The target is a DUF3231 domain-containing protein from Bacillaceae.

Target sequence: MYSNLVTNVRTALAYTVQAIRYADSALILFLEMSAFPLPPNPIKVQFYQDVVDNLTEAYLAMKALPFDTHFPSDPVFPNAPIVPQSQDNQHLIQLSDNRISLALDKTEDTINYLDQAILLSGKNDRLNGQLFFIKLSLEAARDALVSGLNEPDFDNH

Starting minibinder sequence: MKYKEFPLVDDVRIGMIIWVDEEGKNAAIAVVLIIGDEPRVPKVEFVNRKDKEEVDEALEDIAEKLEKKKEYNGVDVDKEELLEKLRENFR

Backbone model:
Amino acid sequence: MYSNLVTNVRTALAYTVQAIRYADSALILFLEMSAFPLPPNPIKVQFYQDVVDNLTEAYLAMKALPFDTHFPSDPVFPNAPIVPQSQDNQHLIQLSDNRISLALDKTEDTINYLDQAILLSGKNDRLNGQLFFIKLSLEAARDALVSGLNEPDFDNH
Amino acid sequence: MKYKEFPLVDDVRIGMIIWVDEEGKNAAIAVVLIIGDEPRVPKVEFVNRKDKEEVDEALEDIAEKLEKKKEYNGVDVDKEELLEKLRENFR
Repeated sequence: MYSNLVTNVRTALAYTVQAIRYADSALILFLEMSAFPLPPNPIKVQFYQDVVDNLTEAYLAMKALPFDTHFPSDPVFPNAPIVPQSQDNQHLIQLSDNRISLALDKTEDTINYLDQAILLSGKNDRLNGQLFFIKLSLEAARDALVSGLNEPDFDNH
Repeated sequence: MKYKEFPLVDDVRIGMIIWVDEEGKNAAIAVVLIIGDEPRVPKVEFVNRKDKEEVDEALEDIAEKLEKKKEYNGVDVDKEELLEKLRENFR
């Protein structure tokens, strides 16, 4: 009923925040691996930056929806990791890959909850359009997550 | 690779990561907010570091993007203050 639409959007928002935190961590870890001996693949860096940018856009758009404005100022993260100091590149790559996989899982969860919210929005054309636009940003982030994970870690040119 | 860390406001610090290629020309600039020792909100730009206008535009874009994320990061980032600090530390 009225709570189902709002509940789905709030759940999507929470998972988006988790996805952003995992993606942020993954990008930072991947950048740290560049210390030595090979530069990071700039195409992969750009995909991961696209992930962060699209997830942030979706987050901001969800906060702009005309719902109850009680948003958490400090999102809850069950596993917000501290970025480890100075590790070998293989460990940093492994951690970054794990974080991207988690961000992908949360992004897909977000899309699923947003699909339910879109269904529940009914004939409210403005709200439906806003939710669909948010979904497009999430789908772009999902595609960038997959593309970035499939890119080689190093620039071999 | 060069890393610089400097204070911004309250308990929030800025980490700035700079890579320069072997020729000393192409650089990647990444800026992160460090909140409670957790690095967050990365923003990366690629520049020709010998093109001062391109570098300045990249630093301004980074500062603008971080200011826009105020509600997400919980930090009231002032674009102009951040930009001044980025310029001072891009050396």

All structures and binding outcomes here are computed by a model, and none has been measured.

## Step 1: M1R and Y72I

The binder bearing M1R and Y72I is predicted to stick to the target far better than the starting design. The model cannot place the start on the target with any certainty, so there are no earlier contacts to compare. Binder I72, in helix 1, now rests against target Y59 and hydrogen-bonds through its backbone to target R21, while R1, in a binder loop, only grazes target S34.

A compact hydrophobic side chain may fit beside the target's tyrosine more easily than a second aromatic ring, but the mutations arrive together and neither can take sole credit. Both carry forward in the running best.

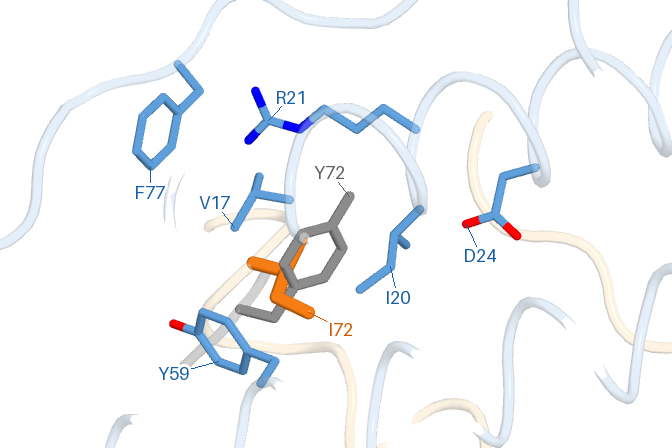
Y72I, with the old side chain in gray, the new one in orange, and target residues including I20, R21 and Y59 in blue. Each close-up shows one of several predicted models, with close polar atoms joined by dashes; only those that persist from model to model count as bonds in the text.

## Step 2: P42I

Given P42I, the model expects greatly diminished binding. Binder P42 sits in a loop and nestles against D24, L27 and I28 on a target helix. Isoleucine keeps no lasting contact there, and the binder shifts on the target. Binder R1 and E38 gain salt bridges to target E32 and R21, but binder K65, K69 and I72 each lose a contact.

Hydrophobicity alone is evidently not enough. Proline's ring restricts the backbone and probably holds the loop in a shape that fits the helix, so P42 stays.

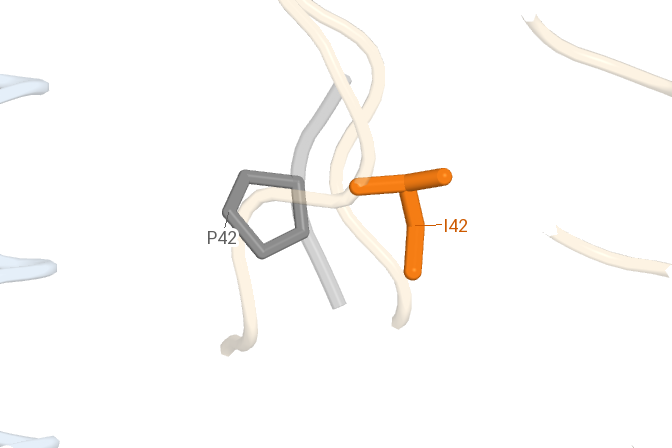
P42I, with the old binder laid onto the new pose and no target residue near enough to draw.

## Step 3: W19I

For the W19I variant, predicted affinity falls steeply relative to the running best. Binder W19, on strand 2, lies against P39 in a target loop, whereas isoleucine merely brushes target S34. Binder R40 also ends up near target R21, another positive charge. Aromatic faces pair well with proline rings, and isoleucine likely lacks the reach and flat surface to do the same. The mutation is dropped.

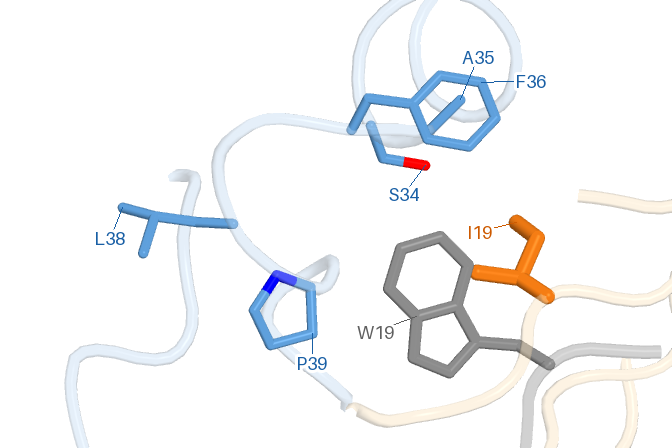
W19I beside target S34, A35, F36, L38 and P39.

## Step 4: P39I

Under P39I, modelled binding is far worse. The binder's own P39, on strand 4, contacts target I28. Isoleucine keeps that contact and adds target I82, and binder V41 and I72 gain some packing too.

However, binder K65 comes away from target D53, binder K68 loses its salt bridge to target E57, and binder R40 again approaches target R21. These costs elsewhere appear to outweigh the added packing, and the running best keeps its proline.

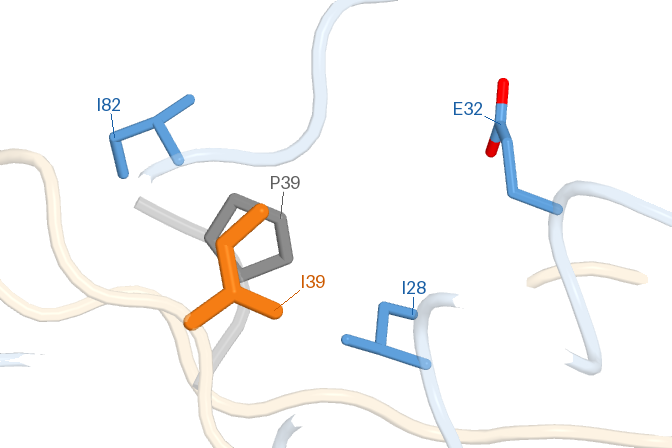
P39I with target I28, E32 and I82.

## Step 5: F46E

The predicted effect of F46E is that binding gets much weaker. Binder F46, on strand 5, covers target P42 and V45. With glutamate there, the model no longer settles on a reliable placement for the binder. The probable reason is that this nonpolar patch loses its aromatic partner and offers nothing to offset the cost of burying a charge. F46 is retained.

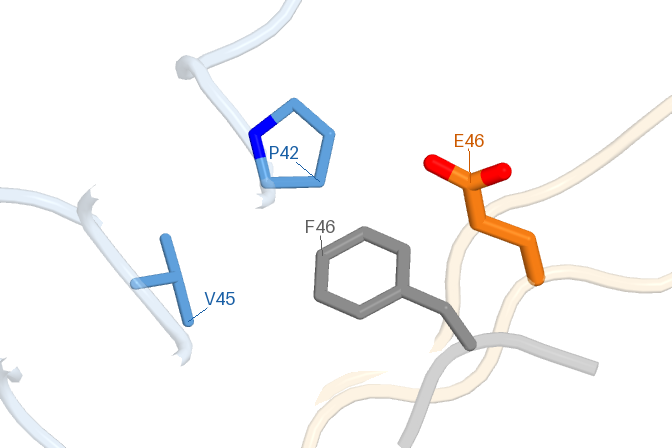
F46E with target P42 and V45.

## Step 6: K69I

If you make K69I in this binder, computed binding goes down sharply. Binder K69, in helix 1, forms a salt bridge with target D24 and lies along target V52 and T56. The isoleucine variant cannot be positioned with confidence, so its contacts are unknown. Lysine offers a long hydrocarbon stem with a charged tip, and a short, branched, neutral side chain presumably cannot replace both. The running best is unchanged.

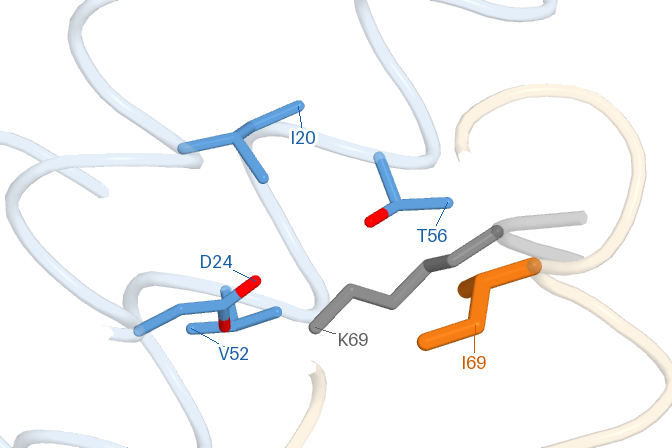
K69I among target I20, D24, V52 and T56.

## Step 7: K69Y

The binder bearing K69Y is expected to hold the target far less well than the running best. Tyrosine still touches target T56 and adds a hydrogen bond to target D53, but the salt bridge to target D24 and the contact with V52 are gone. Binder K65 also loses its packing against target D53, and a new salt bridge from binder R1 to target E32 does not compensate.

Both neutral replacements fare badly, which suggests that the charge pairing with target D24 matters. K69 stays.

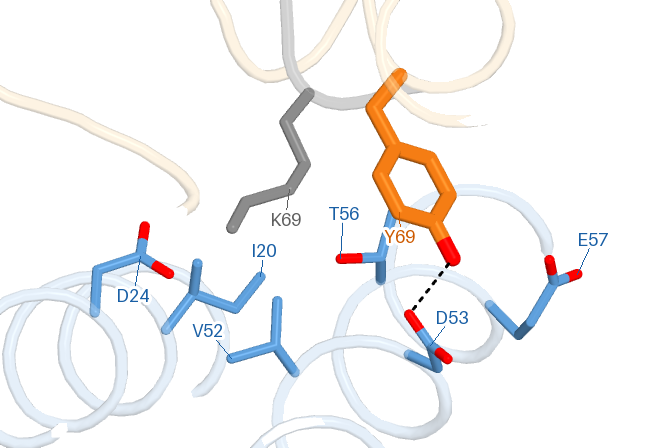
K69Y with target residues including D24, V52, D53 and T56.

## Step 8: I72L

Given I72L, the model expects diminished binding. Leucine preserves the contact with target Y59 and the backbone hydrogen bond to target R21, and also reaches target V17 and I20. Further along the binder helix, though, K65 and K69 lose their packing against target D53 and V52, respectively.

Moving the side chain's branch point may alter how the helix sits, so that extra local contact comes at its neighbours' expense. Isoleucine is kept.

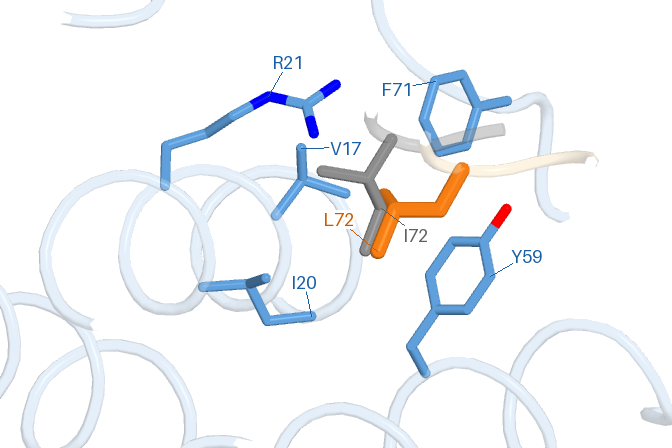
I72L with target V17, I20, R21, Y59 and F71.

## Step 9: V41S

For the V41S variant, predicted affinity rises relative to the running best. In this binder loop, valine and serine alike make only glancing contact with target D24 and I28. Elsewhere, binder I72 loses its backbone hydrogen bond to target R21.

The contacts do not explain the gain, though a small polar residue may suit a loop position that buries little against the target. V41S joins M1R and Y72I in the running best.

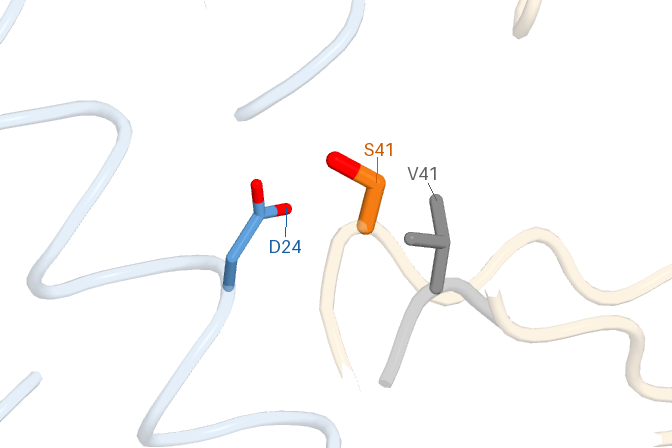
V41S near target D24.

## Step 10: Y3R and E22D

Under Y3R and E22D, modelled binding is essentially unaffected. Binder Y3, on strand 1, has no persistent target contact, while arginine there forms a salt bridge to target E32. Binder loop position 22 makes no lasting contact with either acid. Binder R1 also picks up target A35, and binder I72 picks up target I20.

A salt bridge at the rim of an interface competes with water and may be worth little, although opposing effects of the two mutations cannot be excluded. Neither carries forward.

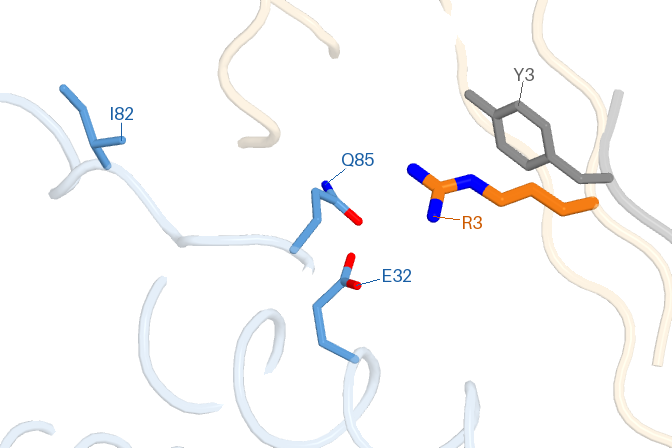
Y3R with target E32, I82 and Q85.

## Step 11: P42N

The expected effect of P42N is weaker binding. Asparagine maintains proline's contacts with target L27 and I28, and trades packing against target D24 for a hydrogen bond to its backbone. Binder I72 gains contacts with target I20 and R21, but binder W19 parts from target P39.

The penalty is milder than for isoleucine in step 2, perhaps because asparagine still engages the helix. Neither supplies proline's rigidity, and the mutation is set aside.

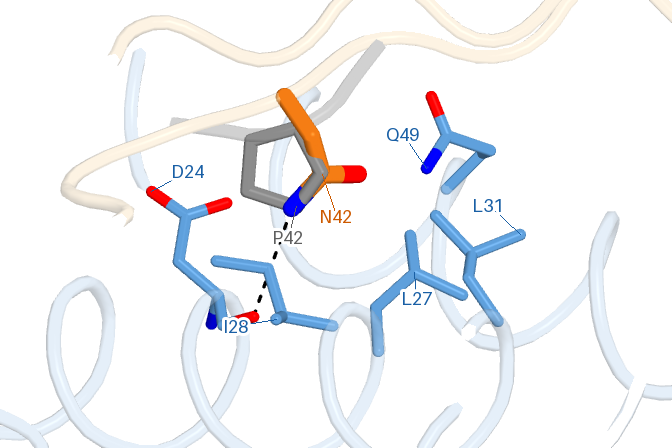
P42N with target D24, L27, I28, L31 and Q49.

## Step 12: P39Y and E71Y

If you make P39Y and E71Y together, predicted binding goes down a long way. Tyrosine at binder position 39 touches target I28, as proline does. In helix 1, binder E71 has a hydrogen bond to target Y59 and a salt bridge to target K63, and tyrosine exchanges both for simple packing against Y59.

Losing those polar links is a plausible cost, but replacing binder P39 is already damaging by itself in step 4, so the blame cannot be apportioned. Both mutations are dropped.

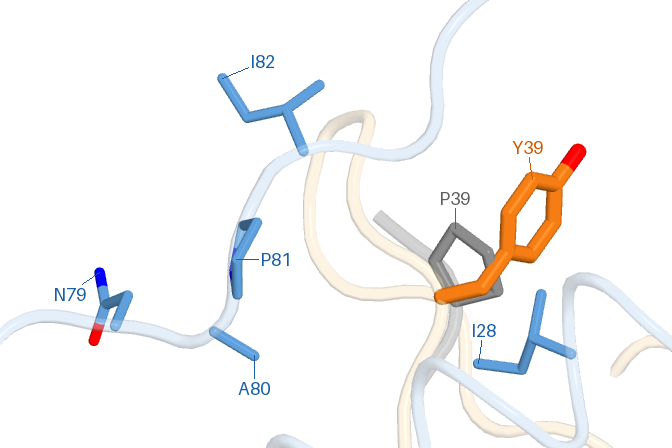
P39Y with target I28, N79, A80, P81 and I82.

## Step 13: W19Q and I72E

The binder bearing W19Q and I72E is predicted to stick far worse than the running best. Glutamine gives up tryptophan's packing against target L38 and P39 for a hydrogen bond to the backbone of target S34. Binder E72 still meets target Y59, adds target I20 and forms a salt bridge with target R21, while neighbouring binder E71 loses its bridge to target K63.

Removing the tryptophan could account for much of the loss, as step 3 suggests, but this pair does not separate the two effects. Neither mutation is kept.

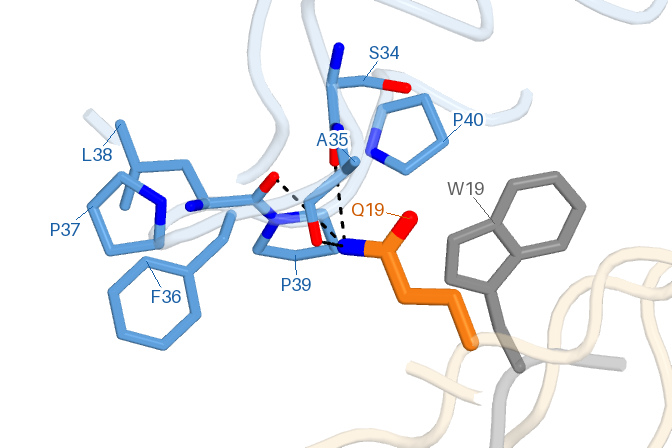
W19Q along the target stretch from S34 to P40.

## Step 14: I17L and P42H

Given I17L and P42H, the model expects severely diminished binding. Binder position 17, on strand 2, goes from having no stable contact to skimming target L31. Histidine at binder position 42 hydrogen-bonds to target D24 and lies against D24 and L27, but lacks proline's contact with target I28. Binder W19 and K43 gain contacts with target P40 and Q49, while binder K65 loses its packing against target D53.

The other replacements of binder P42 make histidine the likelier cause, though I17L is not tested alone. The running best stands.

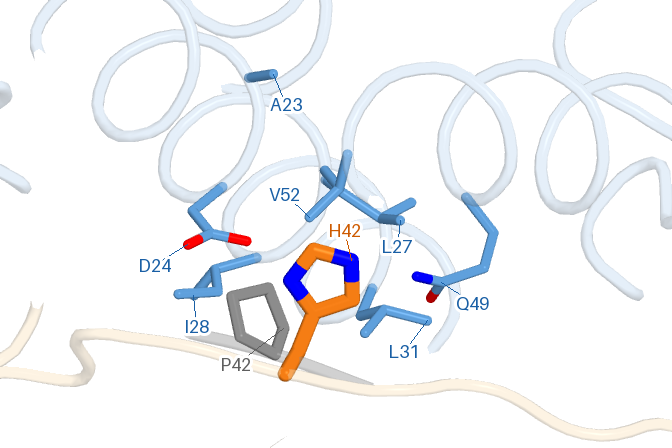
P42H with target residues including D24, L27, I28 and Q49.

## Step 15: I72D

For the I72D variant, computed affinity falls far below that of the running best. Aspartate stays in touch with target Y59 and forms a salt bridge to target R21, and binder W19 and S41 gain contacts with target P40 and D24. However, binder K68 leaves target L60, and the bridge from binder E71 to target K63 breaks, as it does in the variant carrying I72E.

The new charge pair probably fails to repay the cost of placing an acid against a partly nonpolar surface and disturbing nearby helix contacts. The mutation is not adopted.

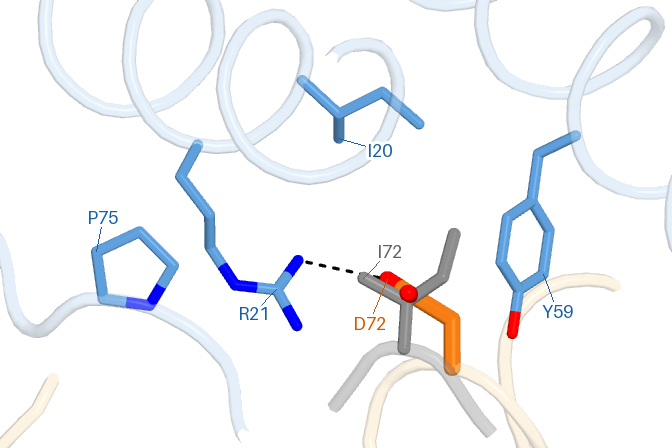
I72D with target I20, R21, Y59 and P75.

## The overall best and what the target favors

The overall best is the design from step 9, carrying M1R, V41S and Y72I. It is predicted to bind far better than the start, with a confidently modelled interface.

Final sequence: RKYKEFPLVDDVRIGMIIWVDEEGKNAAIAVVLIIGDEPRSPKVEFVNRKDKEEVDEALEDIAEKLEKKKEINGVDVDKEELLEKLRENFR

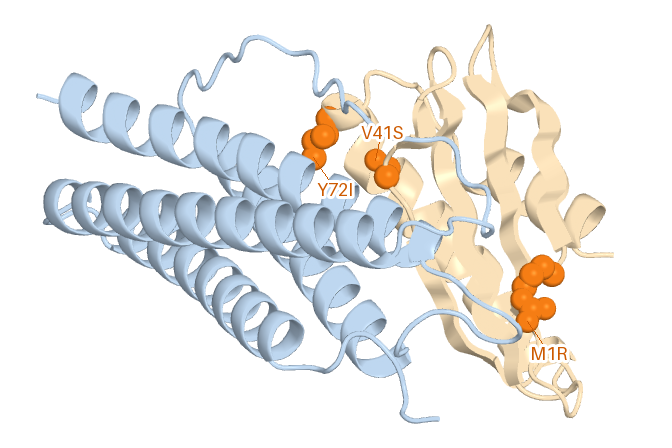
The final complex, with the target in pale blue, the binder in pale orange and the side chains that differ from the start as orange spheres.

On the binder's strands, the predictions favor large aromatics: W19 against target L38 and P39, and F46 against target P42 and V45. They favor proline at binder positions 39 and 42, facing the target helix that bears D24, L27 and I28, and serine over valine at binder position 41. Binder A28 and V44 add nonpolar contacts and binder K43 pairs with target D53, though no step varies these three.

On binder helix 1, the preferred pattern is complementary charges beside a compact hydrophobe. Binder K65, K68, K69 and E71 pair with target D53, E57, D24 and K63, respectively, with only K69 tested in isolation. Isoleucine is the best residue tried at binder position 72, against target Y59.

The predictions argue against replacing either proline, shrinking W19, neutralizing K69, or putting an acid at binder position 46 or 72. They also favor preserving the existing interface over adding a local contact, since several variants that gain one lose others along helix 1 and rank lower.